A minibinder against V-type proton ATPase subunit E

The surface this binder covers on V-type proton ATPase subunit E, from a Candidatus Woesearchaeota archaeon, is long and mostly helical. It runs along an extended helix, crosses a hydrophobic patch where that helix meets those near the C-terminus, and reaches the exposed edge of a short strand. The binder has 75 residues, arranged as three helices and a strand joined by loops.

Target sequence: MGLNEVKNSILESAAQKAKAIIEQAGKESATIDHEAKQQLKDLEQKYAHELSDAAKNLEKIKLAAVHSEANHIVLKKKKELIDKAFEMALKEALAQSQKNSSSKKLLEKAKKELEVKYVYCSKNDIKSINGFNCTAADISAGIIAENADKTIRLDYSFETVFDTLKGRVLQDVAKKLFK

Starting binder: GPRLPNGLTLEELVRLVLGPDSERTTRSASSWILSLFPVSIDDDLPPRVRIWDADGRERVFNELTSEAREAIRAA

Structure prediction before any mutation:
Amino acid sequence: MGLNEVKNSILESAAQKAKAIIEQAGKESATIDHEAKQQLKDLEQKYAHELSDAAKNLEKIKLAAVHSEANHIVLKKKKELIDKAFEMALKEALAQSQKNSSSKKLLEKAKKELEVKYVYCSKNDIKSINGFNCTAADISAGIIAENADKTIRLDYSFETVFDTLKGRVLQDVAKKLFK
Amino acid sequence: GPRLPNGLTLEELVRLVLGPDSERTTRSASSWILSLFPVSIDDDLPPRVRIWDADGRERVFNELTSEAREAIRAA
Repeated sequence: MGLNEVKNSILESAAQKAKAIIEQAGKESATIDHEAKQQLKDLEQKYAHELSDAAKNLEKIKLAAVHSEANHIVLKKKKELIDKAFEMALKEALAQSQKNSSSKKLLEKAKKELEVKYVYCSKNDIKSINGFNCTAADISAGIIAENADKTIRLDYSFETVFDTLKGRVLQDVAKKLFK
Repeated sequence: GPRLPNGLTLEELVRLVLGPDSERTTRSASSWILSLFPVSIDDDLPPRVRIWDADGRERVFNELTSEAREAIRAA
């Protein structure tokens, strides 16, 4: 075996080892690239799913807000119609009260319950009250009666009595309006 | 206005829920309320009773109950 043959054998062995190292590094790099690409794909799918879920949740929130606003509009309109029904009834009842001279009858009812000393009435009723110093009050009809000590007040004013009736019948009025 | 998922505006939805005859229905309810008042308003209408004691404390009754009449007599 000559010196040149030994030299060539050493160089060929080193070249084969170098080639094997490069080939192994190439395989490891390809594996890393494949795993990185797969992780990126999985991440993209995760974010796409999360965005889809967020959009669905936003839609649910928007629909709930619209439903709440619609319900508020309906409730507000129902309240307006109820108030209008009572207002119309109040105006008609007031007209009937003025025709029937109700202030004298109310005073007689008050006298059954206490010794009346002071009477408050509307401006239109001041002269119709017998035997009392009637003071004008901010009421449309009826009377307010007090004893001498002003420790007892009977409020037969139209507004107060009608407000009391409104409280009692509100549910039944709503039923008649909105069956 | 913006349309709901069912294709209606809020105004259209309110009109469907309340119906087109709201004024006639209101007038019918108004007539029923008025029927609660007797021919003479003074016959059946409850007074509001306010009573003040020596300390200035107020008691309020929304009709002439037996308790209200006892409180009047005691004052």

All structures and changes in binding described here are computed, and none has been confirmed by measurement.

At the start, the binder's first helix lies along target I73, V74 and K77. Its second helix sets W32, I33 and F37 against the patch around target F162, L165, V169 and V173. Its strand pairs with target T151, R153 and D155, and its third helix reaches target E113 and I152. Each trial applies a few swaps to the incumbent, the best design so far.

Trial 1 introduces S22T and D42Q, and the predicted binding is neither tighter nor weaker. Threonine rests on target L81 just as the loop serine does. At the end of the second helix, binder D42 packs against target K105 and L106 and makes a backbone hydrogen bond with K109, whereas glutamine only brushes that area. Those contacts appear dispensable, and the starting design remains the incumbent.

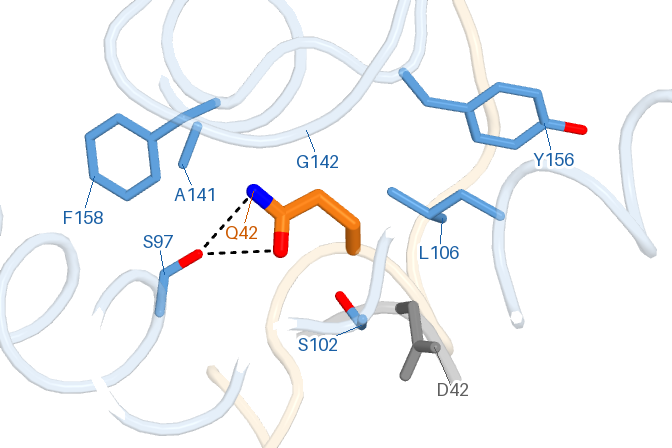
D42Q near target S102, L106 and F158, with the old side chain in gray, the new one in orange and target residues in blue. In every panel, a dashed line is a polar contact in that particular model; the text goes by what most predictions agree on, which may be fewer bonds.

In trial 2, P47M and R69Y weaken predicted binding. Methionine, just before the binder's strand, keeps the proline's contact with target Y156 and adds L154. Tyrosine, in the third helix, still lies against target E113 but cannot make the arginine's salt bridge. The cost could come from the lost charge pair or from freeing a backbone that proline restrains. Neither swap is kept.

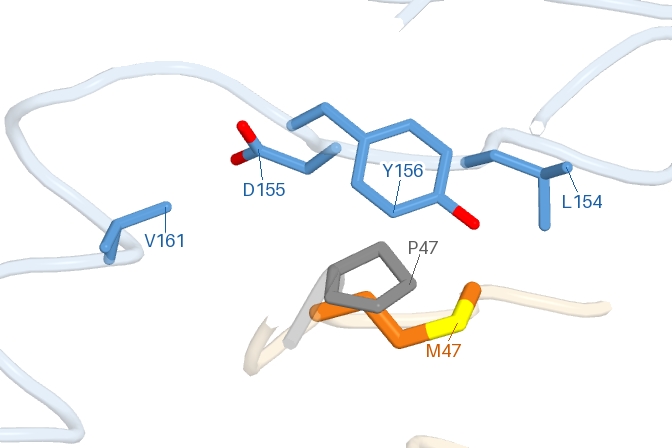
P47M beside target L154, D155, Y156 and V161.

Trial 3 gives the E23A and I41H form, which is expected to grip the target about as tightly as the incumbent. Both sites are in the second helix. Binder E23 only grazes target K84, while I41 packs on target F158, and neither replacement holds a steady contact. The F158 contact seems to count for little here, and the incumbent stays.

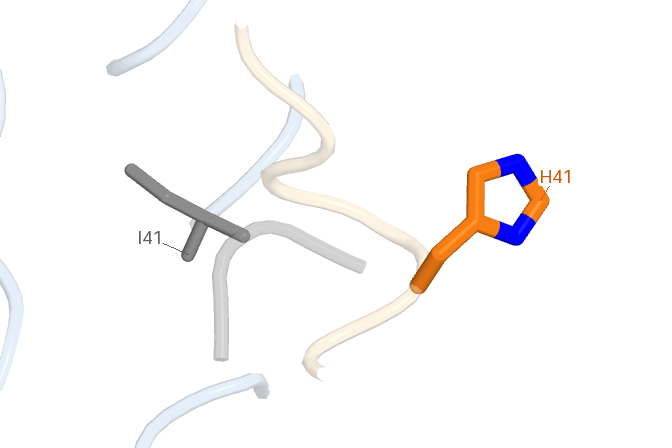
I41H, with the old binder laid onto the new pose and no target residue close enough to be drawn.

Trial 4, D43L with R48K, brings no real change in predicted affinity. The leucine gives up the loop's backbone hydrogen bond with target K109. In the strand, lysine keeps the backbone pairing with target D155 but loses the arginine's packing on T160 and salt bridge with D163. That bridge therefore looks optional, at least while a positive charge remains near these acidic residues. The swaps are not carried forward.

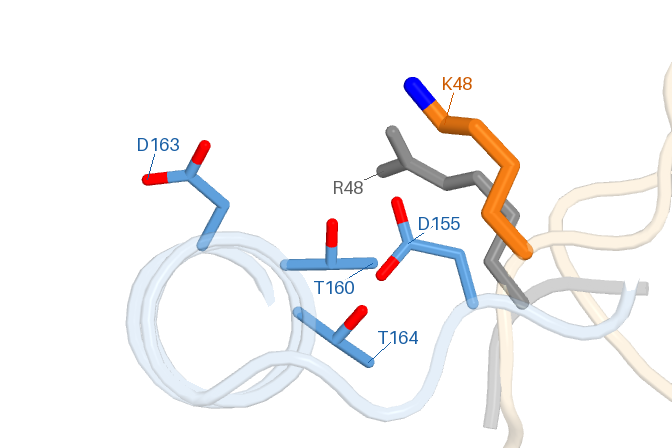
R48K among target D155, T160, D163 and T164.

Trial 5 combines L34R and L64R and shows reduced binding in the prediction. Binder L34, in the second helix, packs on target E92 and A93, and arginine shifts to A89 and E92. The loop arginine at 64 keeps the leucine's packing on target E113 and adds a salt bridge to it and a hydrogen bond to Y156. Perhaps these polar gains do not repay the cost of putting charges where leucines pack, though the swaps cannot be separated. The incumbent holds.

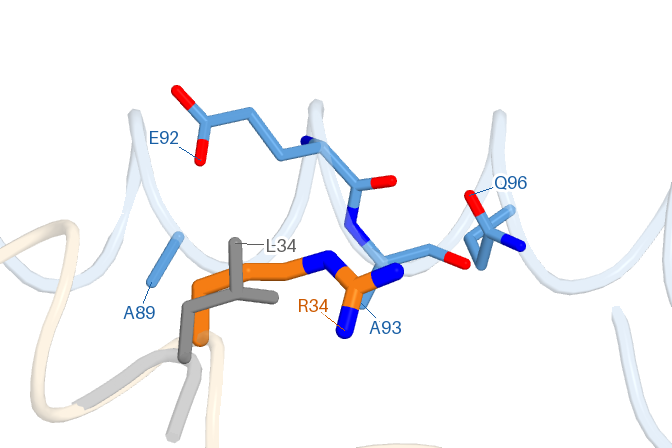
L34R facing target A89, E92, A93 and Q96.

With L4M, S40T, D42T and R48F in trial 6, the modelled interaction suffers. Methionine retains the N-terminal loop's contact with target V66, and T40 finds a new one with target Q96, but T42 loses everything the aspartate touches. Phenylalanine at 48 preserves the pairing with target D155 and the packing on T160, without the bridge to D163. Since glutamine at 42 and lysine at 48 are tolerated, I suspect the missing positive charge, but nothing isolates it. All four are dropped.

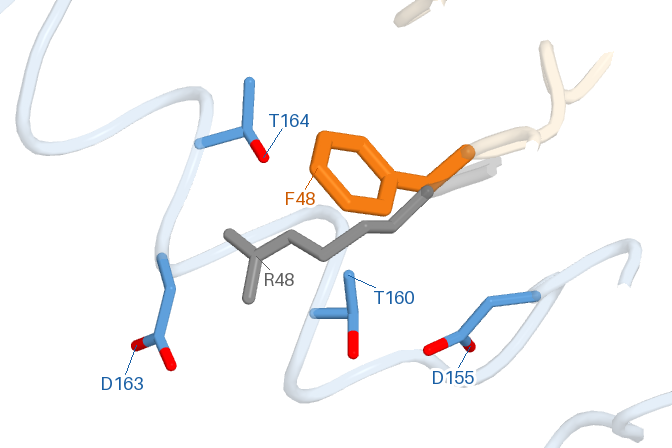
R48F against target D155, T160, D163 and T164.

Once I41R and R48E are introduced in trial 7, the binder is predicted to be far weaker. No reliable pose emerges, so there are no new contacts to read. In the old pose, glutamate at 48 would face target D155 and D163, where repulsion is likely, and arginine at 41 would replace a hydrophobic contact with target F158. Either could contribute, and neither is kept.

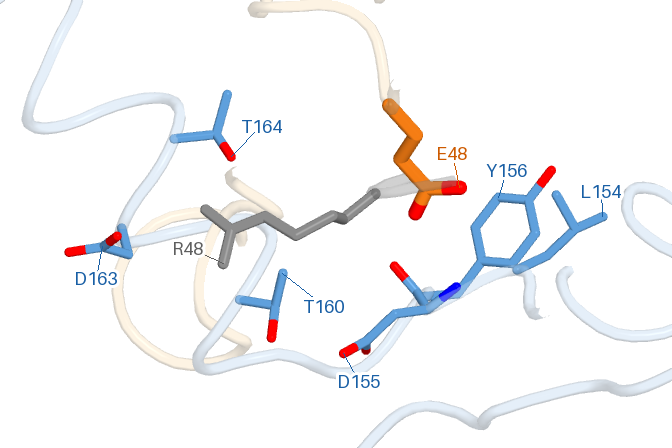
R48E laid onto the earlier design's pose, near target D155, T160 and D163.

When trial 8 puts T26L, L34Y, L45V and P47G into the incumbent, predicted binding falls sharply. Again the complex cannot be modelled with confidence. In the second helix, T26 normally packs on target K84 and A85, and L34 on E92 and A93. In the following loop, L45 rests on target V161 and P47 on Y156. Enlarging the helix residues while trimming and loosening the loop may be too disruptive, but no single swap can be blamed. The incumbent is unchanged.

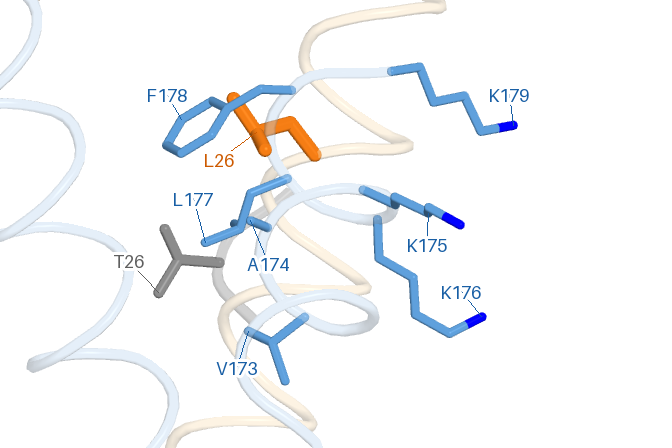
T26L laid onto the earlier design's pose, with target V173, K176, L177 and F178 nearby.

The V14I and L34Y form in trial 9 is predicted to hold the target about as tightly as before. In the first helix, isoleucine loses the valine's steady contact with target I73. Tyrosine keeps target E92 and A93 and adds A89, so a ring can fit at 34, and it is unlikely to explain trial 8 alone. The pair is set aside.

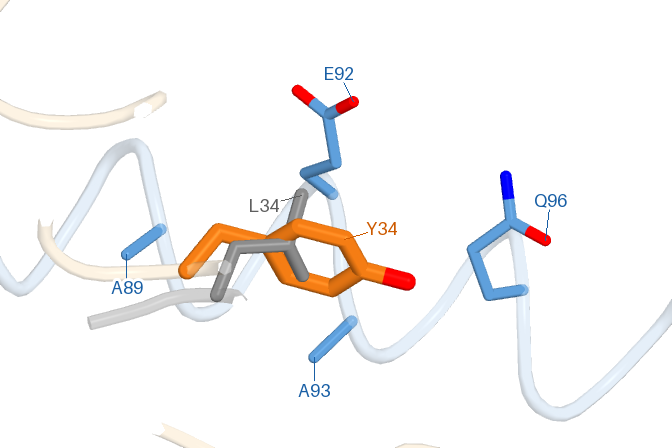
L34Y over target A89, E92, A93 and Q96.

Trial 10, L4K with R69M, leaves computed affinity essentially level. Lysine lets go of target V66, and methionine barely reaches target E113, so the salt bridge is gone. Losing that bridge is evidently tolerable, which points to the tyrosine itself or to P47M as the trouble in trial 2. The starting design is still the incumbent.

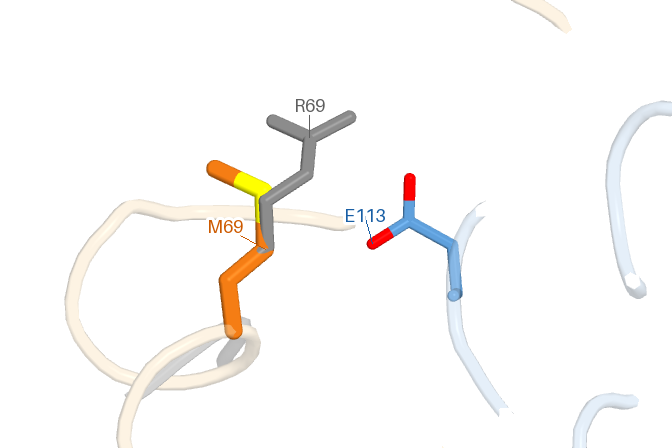
R69M next to target E113.

Trial 11 pairs N62R with A68V and shows improved binding in the prediction. The loop asparagine only skims target T164, whereas the longer, positive arginine forms a salt bridge with target D163. Position 68, in the third helix, has no steady target contact before or after. Elsewhere, binder P46 gains target R168, and I41 moves from target F158 to K105. The bridge is the natural explanation, although valine could act through the binder's own fold. This variant becomes the incumbent.

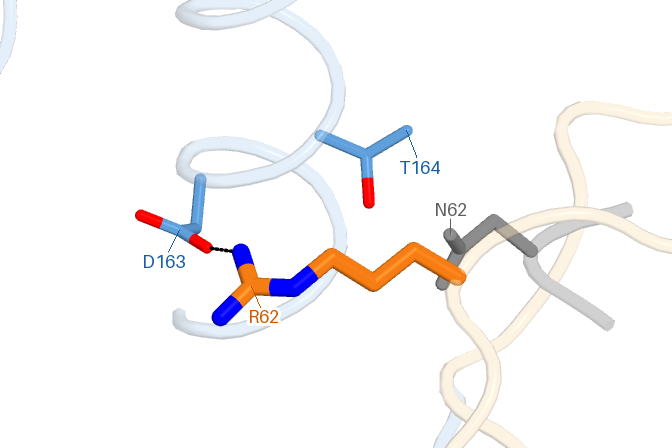
N62R with target D163 and T164.

With V14I and P38D in trial 12, the predicted interaction benefits. Isoleucine packs on target I73 and K77, as valine does in this incumbent. Proline at 38 has no steady contact, and aspartate merely brushes target N100, but the neighbouring binder F37 gains target L165. The direct contacts explain little. Removing a proline from the second helix may let it seat better, which would fit V14I bringing no gain in trial 9, though the backgrounds differ. Both swaps are carried forward.

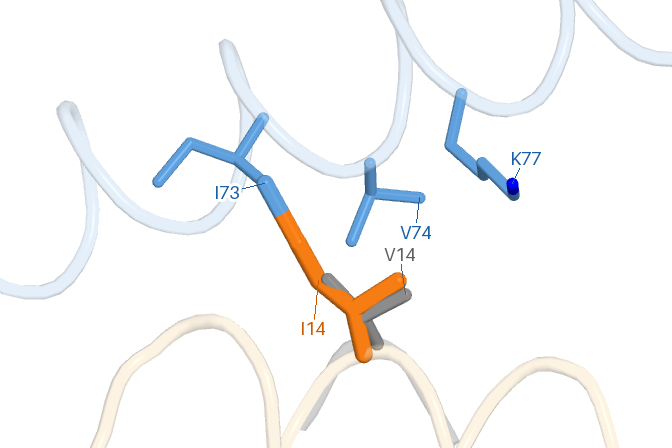
V14I against target I73, V74 and K77.

Once L10A, D21V, R62N and T65S are introduced in trial 13, the binder is predicted to be tighter. Alanine in the first helix still touches target I73, and binder L4 now packs there too. The loop aspartate at 21 has no steady contact, but valine settles on target L81 and F178, a hydrophobic spot that suits it better than a charge. Restoring asparagine at 62 trades the bridge to target D163 for a backbone hydrogen bond with R168, and position 65 stays off the target. V21 is the likeliest contributor, though it is not tested alone. This is the new incumbent, and it manages without the bridge from trial 11.

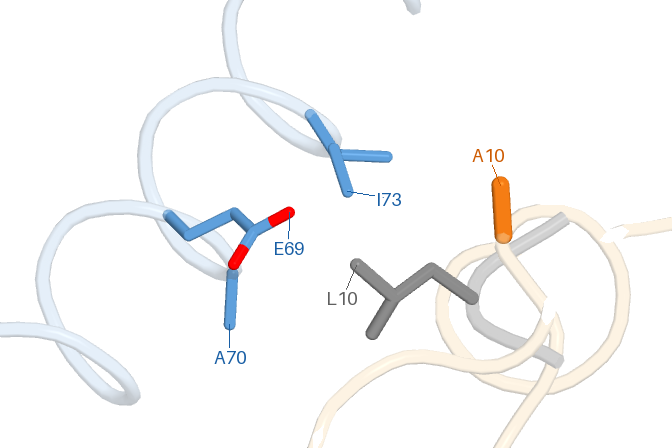
L10A beside target E69, A70 and I73.

In trial 14, L34Y and P47N weaken predicted binding. Tyrosine covers target E92 and A93 like the leucine, and asparagine touches target L154 and Y156 like the proline, while binder F37 loses target L165. With tyrosine tolerated in trial 9, suspicion falls on replacing the rigid, nonpolar proline. The incumbent stays.

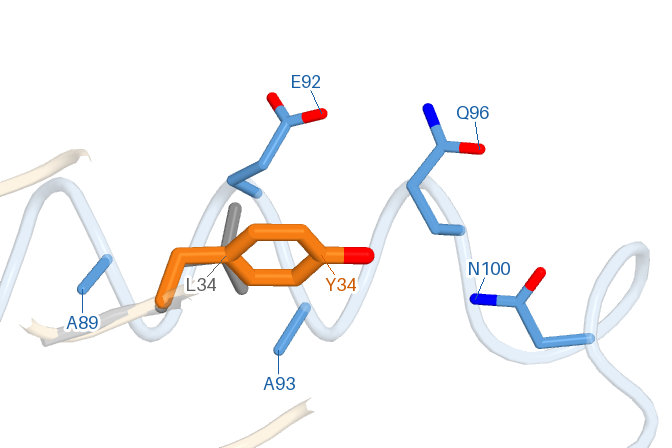
L34Y near target A89, E92, A93, Q96 and N100.

The P47N and A74R form in trial 15 is predicted to grip far less tightly. Asparagine again keeps target L154 and Y156, and binder position 74, in the third helix, makes no steady contact as either residue. Yet the pose shifts: binder L4 and P5 leave target V66, E69 and I73, while binder V17 gains target K78 and I82. The contacts at the swapped sites do not explain a loss this large, and neither swap is kept.

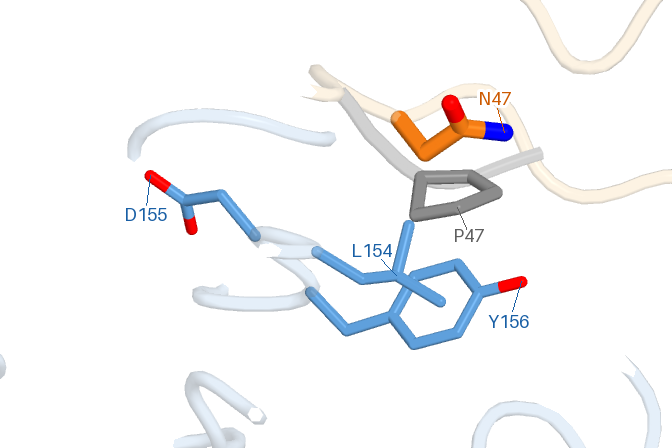
P47N alongside target L154, D155 and Y156.

The best design is the one from trial 13, with a confidently modelled interface and predicted binding far better than at the start. It carries L10A, V14I, D21V, P38D, T65S and A68V, with position 62 back to asparagine.

Final binder: GPRLPNGLTAEELIRLVLGPVSERTTRSASSWILSLFDVSIDDDLPPRVRIWDADGRERVFNELSSEVREAIRAA

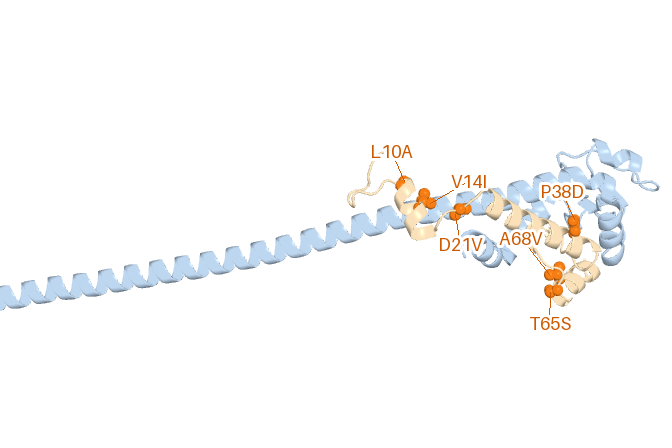
The whole final complex, with the target in pale blue, the binder in pale orange and side chains that differ from the start as orange spheres.

For this target, the predictions favor a continuous hydrophobic face. Binder L13, I14, V17 and L18 cover the long target helix around I73, V74 and K77, and a nonpolar residue at 21 extends that cover to target L81 and F178. Binder W32, I33 and F37 fill the central patch, and strand residues 48, 50 and 52 pair with the target's backbone. These central side chains and the strand pairing persist from start to finish, though their importance is inferred from contacts alone.

The predictions also favor a positive side chain at binder 48, near target D155 and D163, leucine at 34 with tyrosine sometimes tolerated, and possibly a residue other than proline at 38. Proline at 47 is worth keeping, since every variant replacing it fares worse, albeit always alongside other swaps. They argue against an acid at 48 and, more tentatively, against charging the leucines at 34 and 64. Individual salt bridges appear to be a lower priority, as several can be lost with no predicted cost to binding.